Student: The target is 3-dehydroquinate dehydratase from Clostridium: MRILVINGPNLCALGKREPEIYGDADLEHINSNLESKFQGIVTFDFVTTNYEGDIITEILNSVDKYHGIILNPGAYAHYSIAILDSIRAVSVPVVEVHLTNISNREDYRKNMITAAGCIGCISGFGAYSYYLGALAIINYIENK

The starting nanobody, numbered sequentially, is: EVQLVESGGGLVQAGGSLRLSCVASGIDLNNHLRAWYRQPPGNERDWVATILRDMTSYADSVKGRFTVSRDNAKNTLYLQMNSLEPEDTATYYCWDLRLDIWGQGTLVTVSS

Here is the predicted structure of the unmutated complex.
Amino acid sequence: MRILVINGPNLCALGKREPEIYGDADLEHINSNLESKFQGIVTFDFVTTNYEGDIITEILNSVDKYHGIILNPGAYAHYSIAILDSIRAVSVPVVEVHLTNISNREDYRKNMITAAGCIGCISGFGAYSYYLGALAIINYIENK
Amino acid sequence: EVQLVESGGGLVQAGGSLRLSCVASGIDLNNHLRAWYRQPPGNERDWVATILRDMTSYADSVKGRFTVSRDNAKNTLYLQMNSLEPEDTATYYCWDLRLDIWGQGTLVTVSS
């Protein structure tokens, strides 16, 4: 099966910025560990972008290519109706992930706009949130 | 208690065929993601094939020769192995992702 992993704005700087908040693992480590844990079971494709429109386009183009999407939309999680609408436009299940516990962040980060279109949201487990996201997609497909 | 039991291994000449079975007991595993792995003598356990509902995938080394399937009525996972080669010699294990459980393994030996 194929899963698309989309990482939104500022996640390319992971491992260098705010290690007290995000830890010291960079995106390359997260991606390679995810591939290793699901070797032979899931094929992953990875997209990293700072642009809202790229996220929308990847979601819309996922139909007939992917069985699920793991989305870390960064700050767009909290205000992007455009991303929410793209999630609702496709039949591909989307799981939202965040590295940090969002309920323990600034008040303006507590509004979960894009998550309303997802099959679920996983936050606060660091890099492990992506692993849990893959398991959640598999479980969703098992119970369909 | 949930258990997986593999069977159908044995000695076969190169070019031959075997069908492995993995019978589950204790719970129905109907739609679970299931997989076959193999451990060649003195080597690490390698992925062979995966099934999730009707979707199947195979390692490049076995594509076109091996077929994974299941029979939900018998709670059984199968691996049909055709055109066997000496490199296929290994202990074969079945696995359930959701429960993270393995069978005891069944030995397949392919002689040249």

Tutor: Every structure and outcome here is predicted, and none is measured.

Student: The first design puts isoleucine in place of the nanobody's Leu52, a CDR2 residue resting on target Met1, Ile141 and Glu142. This would impair predicted recognition. True?

Tutor: True. Isoleucine keeps those contacts and adds target Ile138, but the nanobody's Thr50 loses its hydrogen bond to the backbone of target Gly40. Branching nearer the backbone may shift the loop. The starting design remains the reference.

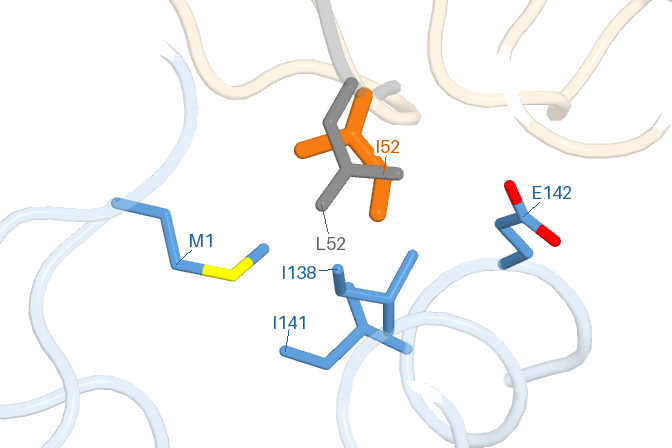
Isoleucine (orange) in place of Leu52 (gray), with target Met1, Ile138, Ile141 and Glu142 (blue). Each close-up shows one of several predicted models, with close polar atoms joined by dashes; the discussion ignores those that don't recur across predictions.

Student: In CDR2, Arg53 touches target Ile141 and hydrogen-bonds to the backbone of Glu142 and Lys144, while Ser57 grazes target Gly40. Is predicted binding worse or better with glutamine in place of Arg53 and isoleucine in place of Ser57?

Tutor: Far worse, with no reliable pose. Glutamine may be too short for those bonds, though either edit could be responsible.

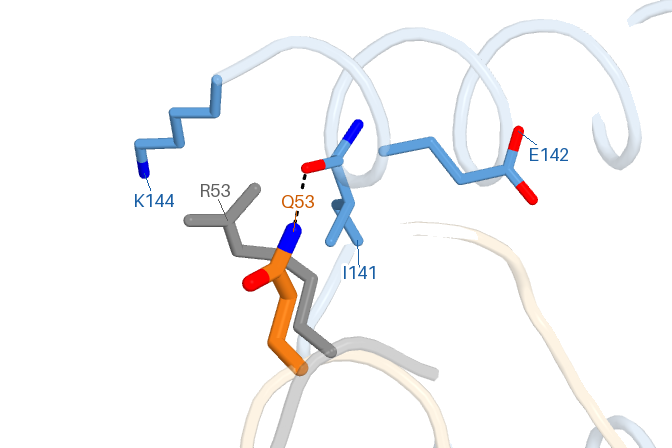
Glutamine in place of Arg53, with target Ile141, Glu142 and Lys144.

Student: In CDR1, Asp28 makes no lasting contact and His32 brushes target Glu142. How would you classify the predicted effect on binding of asparagine in place of Asp28 and arginine in place of His32?

Tutor: Increased, so this becomes the reference. The contacts are unchanged and don't explain it. Together the edits make the loop more positive, which may suit the acidic Glu142.

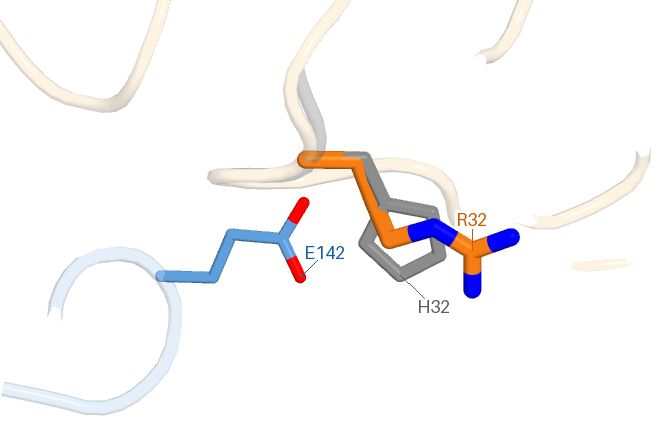
Arginine in place of His32, with target Glu142.

Student: Arg32 skims target Glu142, and Met55 in CDR2 lies against target His67. Is glutamate in place of Arg32, with phenylalanine in place of Met55, a predicted improvement or regression?

Tutor: A large regression, leaving no trustworthy pose. Glutamate could repel Glu142, or the rigid ring could crowd His67.

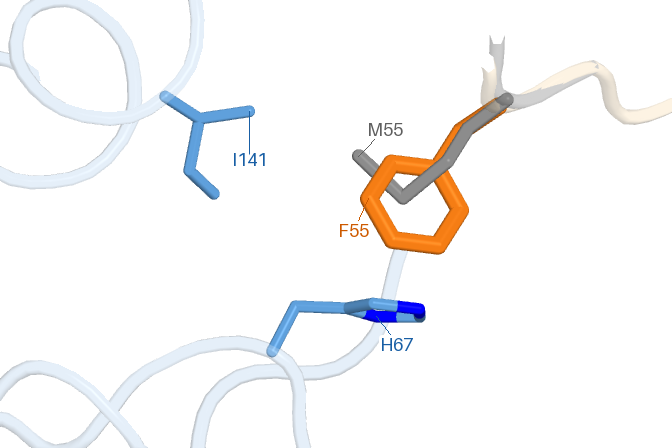
Phenylalanine in place of Met55, overlaid on the earlier pose, with target His67 and Ile141.

Student: Leu52 sits against target Met1, Ile141 and Glu142. Methionine in place of Leu52 would impair predicted recognition. True?

Tutor: True, although methionine touches the same residues. Since isoleucine also falls short, leucine's particular shape seems to matter beyond its being hydrophobic.

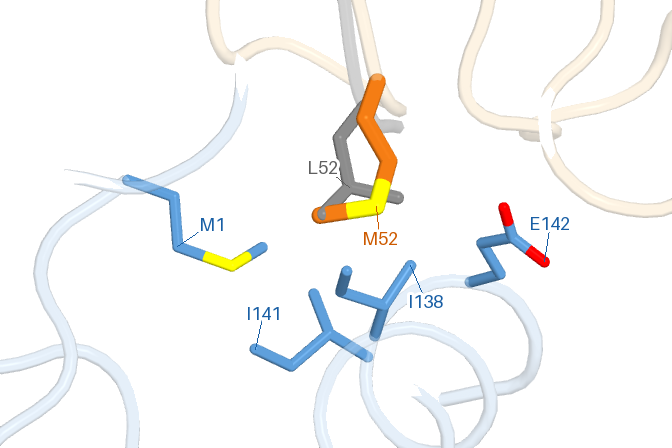
Methionine in place of Leu52, with target Met1, Ile138, Ile141 and Glu142.

Student: Arg53 now lies along target Ile141 and Lys144, bonding to the latter's backbone. Leu97 in CDR3 meets target Leu135 and Ile138. Is modelled binding worse or better with valine in place of Arg53 and threonine in place of Leu97?

Tutor: Much worse, and no dependable pose emerges. Valine's side chain cannot hydrogen-bond, and threonine offers less nonpolar surface to the target helix. Both may contribute.

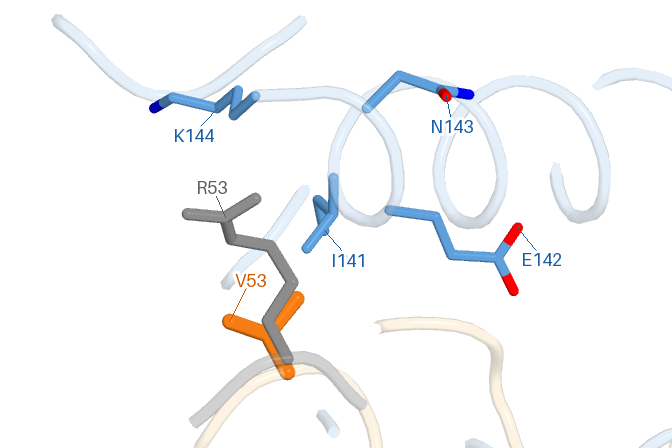
Valine in place of Arg53, with target Ile141, Glu142, Asn143 and Lys144.

Student: Asn31 in CDR1 just reaches target Glu142, and Met55 leans on target His67. Do arginine in place of Asn31 and proline in place of Met55 leave predicted binding increased, decreased or unchanged?

Tutor: Sharply decreased, with the pose uncertain. Proline may distort CDR2, or a second arginine may crowd CDR1.

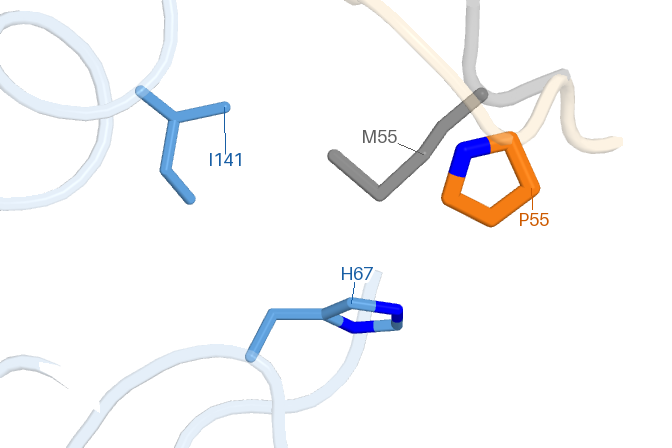
Proline in place of Met55, overlaid on the earlier pose, with target His67 and Ile141.

Student: Leu52 contacts target Met1, Ile141 and Glu142, and Arg98 in CDR3 forms a salt bridge with that glutamate. Is proline in place of Leu52, with methionine in place of Arg98, an expected improvement or regression?

Tutor: A large regression, without a credible pose. Proline restricts the backbone and methionine cannot form the salt bridge, but their effects can't be separated here.

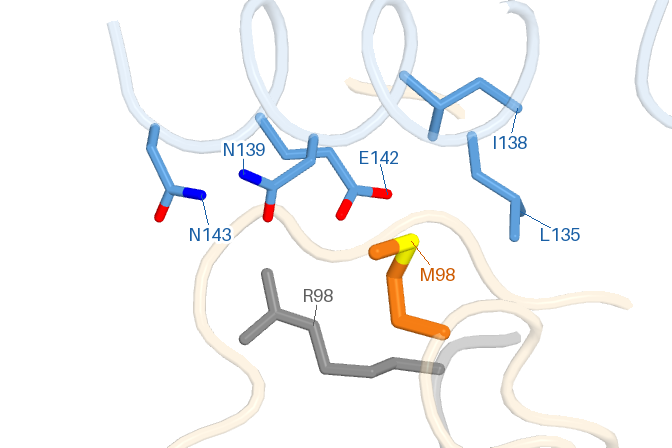
Methionine in place of Arg98, with target Leu135, Ile138, Asn139, Glu142 and Asn143.

Student: Met55 rests on target His67. Isoleucine in place of Met55 would impair predicted recognition. True?

Tutor: Not true; it improves, and this becomes the reference. Isoleucine keeps His67 and adds target Met1. The nanobody's Arg32 also settles against target Glu142, and its Leu52 reaches target Ile138. A compact, less flexible hydrophobic side chain probably seats the loop more snugly.

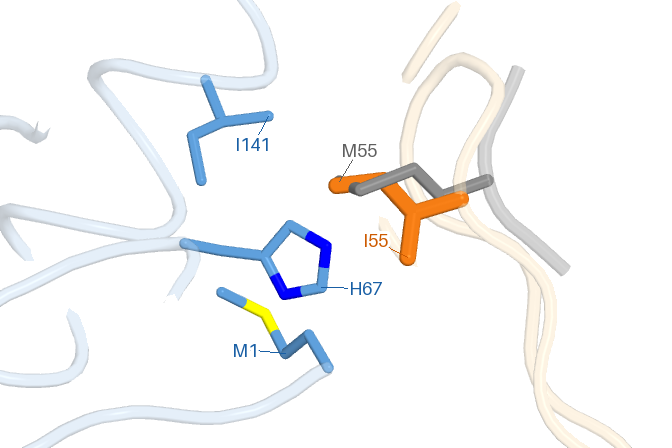
Isoleucine in place of Met55, with target Met1, His67 and Ile141.

Student: In this reference, Asn31 grazes target Glu142, and Arg98 only brushes target Asn139 and Glu142. Is predicted binding worse or better with glycine in place of Asn31 and methionine in place of Arg98?

Tutor: Worse. Glycine still grazes Glu142, methionine spreads over target Leu135, Ile138, Asn139 and Glu142, and the nanobody's Arg53 gains contact with Glu142. The extra packing doesn't explain the decline; lost charge or a floppier CDR1 might.

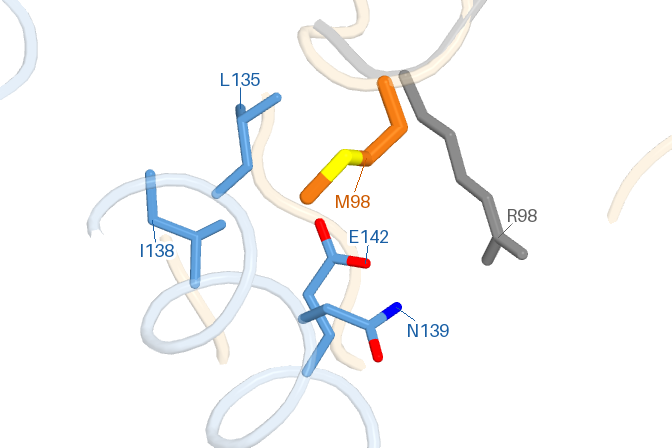
Methionine in place of Arg98, with target Leu135, Ile138, Asn139 and Glu142.

Student: Leu33 in CDR1 nestles against target Ile41 and Ile138, its backbone hydrogen-bonding to Glu142. Thr50 bonds to the backbone of target Gly40. How would you classify predicted binding with tryptophan in place of both Leu33 and Thr50?

Tutor: Greatly decreased, with no convincing pose. Such large rings probably overfill the space, though either alone might be enough.

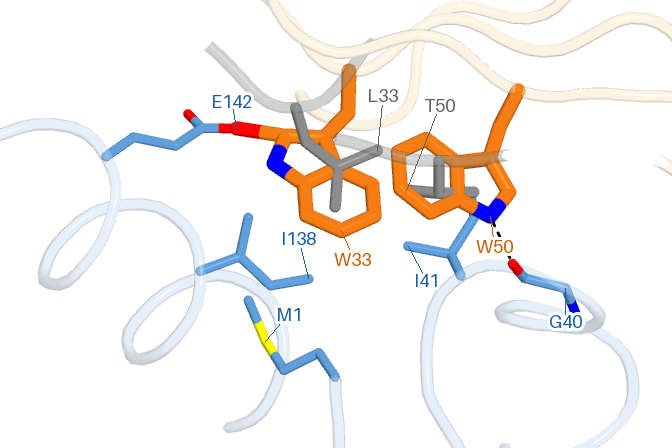
Tryptophans in place of Leu33 and Thr50, with target Met1, Gly40, Ile41, Ile138 and Glu142.

Student: Arg32 presses on target Glu142, while Arg98 skims it and Asn139. Is threonine in place of Arg32, with leucine in place of Arg98, a predicted improvement or regression?

Tutor: A large regression. Threonine still meets Glu142, but leucine finds no steady partner. Removing both positive charges near that glutamate is a plausible cause.

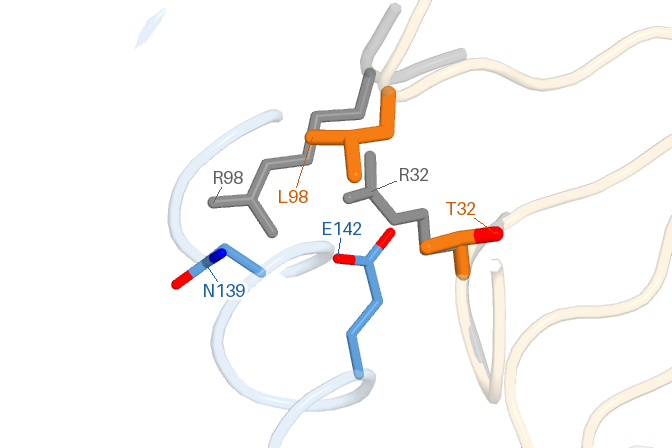
Threonine in place of Arg32 and leucine in place of Arg98, with target Asn139 and Glu142.

Student: With those same arginines flanking target Glu142, leucine in place of Arg32 and serine in place of Arg98 would impair predicted recognition. True?

Tutor: True, and severely; the pose becomes unreliable. Different side chains again fare badly, which suggests that charge matters, without showing which arginine counts more.

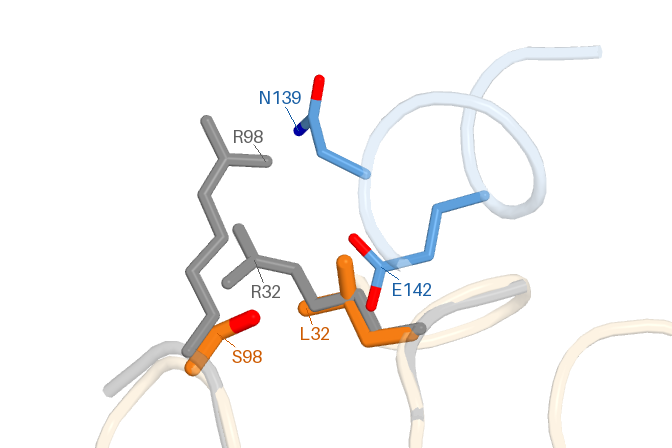
Leucine in place of Arg32 and serine in place of Arg98, with target Asn139 and Glu142.

Student: Leu33 touches target Ile41 and Ile138 and bonds through its backbone to Glu142. Is expected binding worse or better with aspartate in place of Leu33?

Tutor: Far worse, with no reliable pose. Aspartate would likely bury a negative charge against the isoleucines, close to an acidic residue.

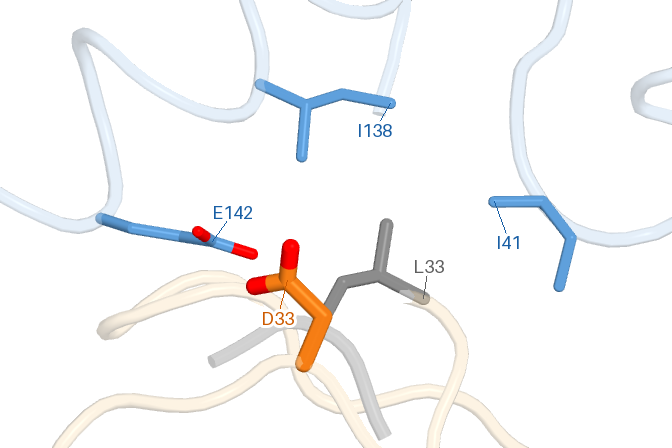
Aspartate in place of Leu33, overlaid on the earlier pose, with target Ile41, Ile138 and Glu142.

Student: Leu52 covers target Met1, Ile138, Ile141 and Glu142, and Leu97 touches Ile138. Do proline in place of Leu52 and isoleucine in place of Leu97 increase or decrease predicted binding?

Tutor: They decrease it greatly, and no clear pose remains. Proline is suspect, since both designs carrying it at 52 fare badly, but it is never tried alone.

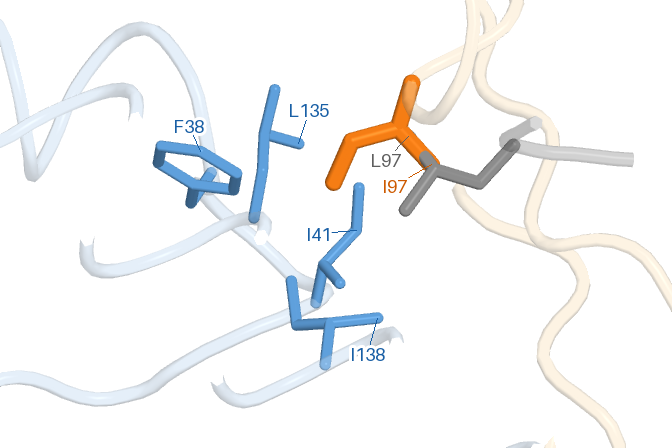
Isoleucine in place of Leu97, with target Phe38, Ile41, Leu135 and Ile138.

Student: Arg98 lightly touches target Asn139 and Glu142. Is tyrosine in place of Arg98 a predicted improvement or regression?

Tutor: A large regression, even though tyrosine lies against Glu142 and hydrogen-bonds to it. Every design replacing Arg98 falls behind, so its charge may help even without close contact.

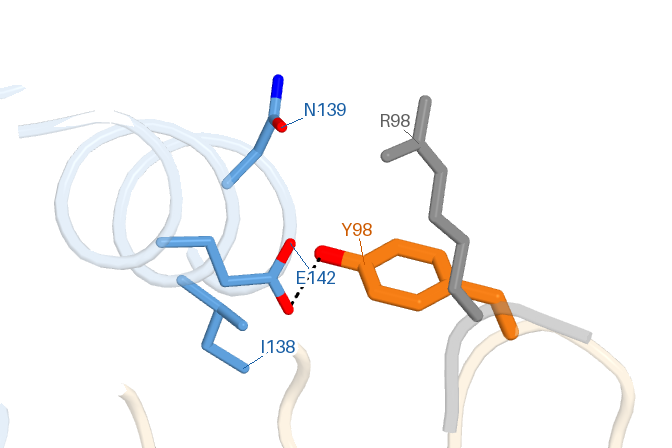
Tyrosine in place of Arg98, with target Ile138, Asn139 and Glu142.

Student: Which design is best overall?

Tutor: The one with asparagine in place of Asp28, arginine in place of His32 and isoleucine in place of Met55. It is predicted to bind better than the start, with moderate confidence in its interface: EVQLVESGGGLVQAGGSLRLSCVASGINLNNRLRAWYRQPPGNERDWVATILRDITSYADSVKGRFTVSRDNAKNTLYLQMNSLEPEDTATYYCWDLRLDIWGQGTLVTVSS

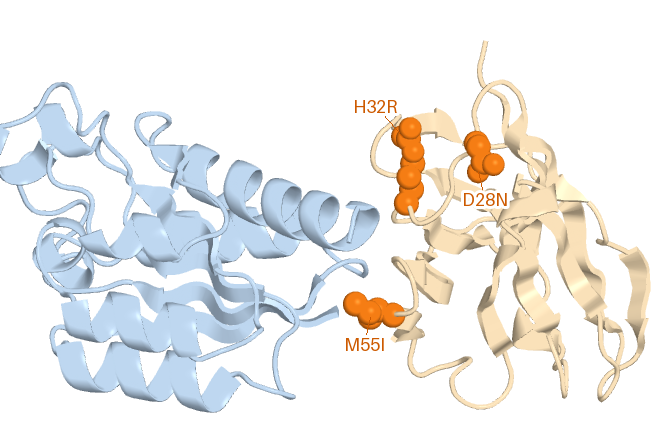
The final complex, with the target pale blue, the nanobody pale orange and the changed side chains as orange spheres.

Student: What does this target want from a binder?

Tutor: The predictions favor hydrophobic side chains that fit closely: the nanobody's Leu33, Trp95 and Leu97 over target Ile41 and Ile138, its Leu52 between target Met1, Ile138 and Ile141, and its Ile55 against target Met1 and His67. The nanobody's Trp47 and Thr50 hydrogen-bond to the backbone of target Gly40, and its Arg53 to that of target Lys144. Arginines at 32 and 98 appear to suit target Glu142.

They disfavor aspartate at 33, isoleucine or methionine at 52, and tyrosine at 98. Paired edits also argue, less directly, against CDR2 prolines, bulky rings at 33, 50 or 55, and shorter side chains at 53. Extra contacts alone do not ensure better predicted binding.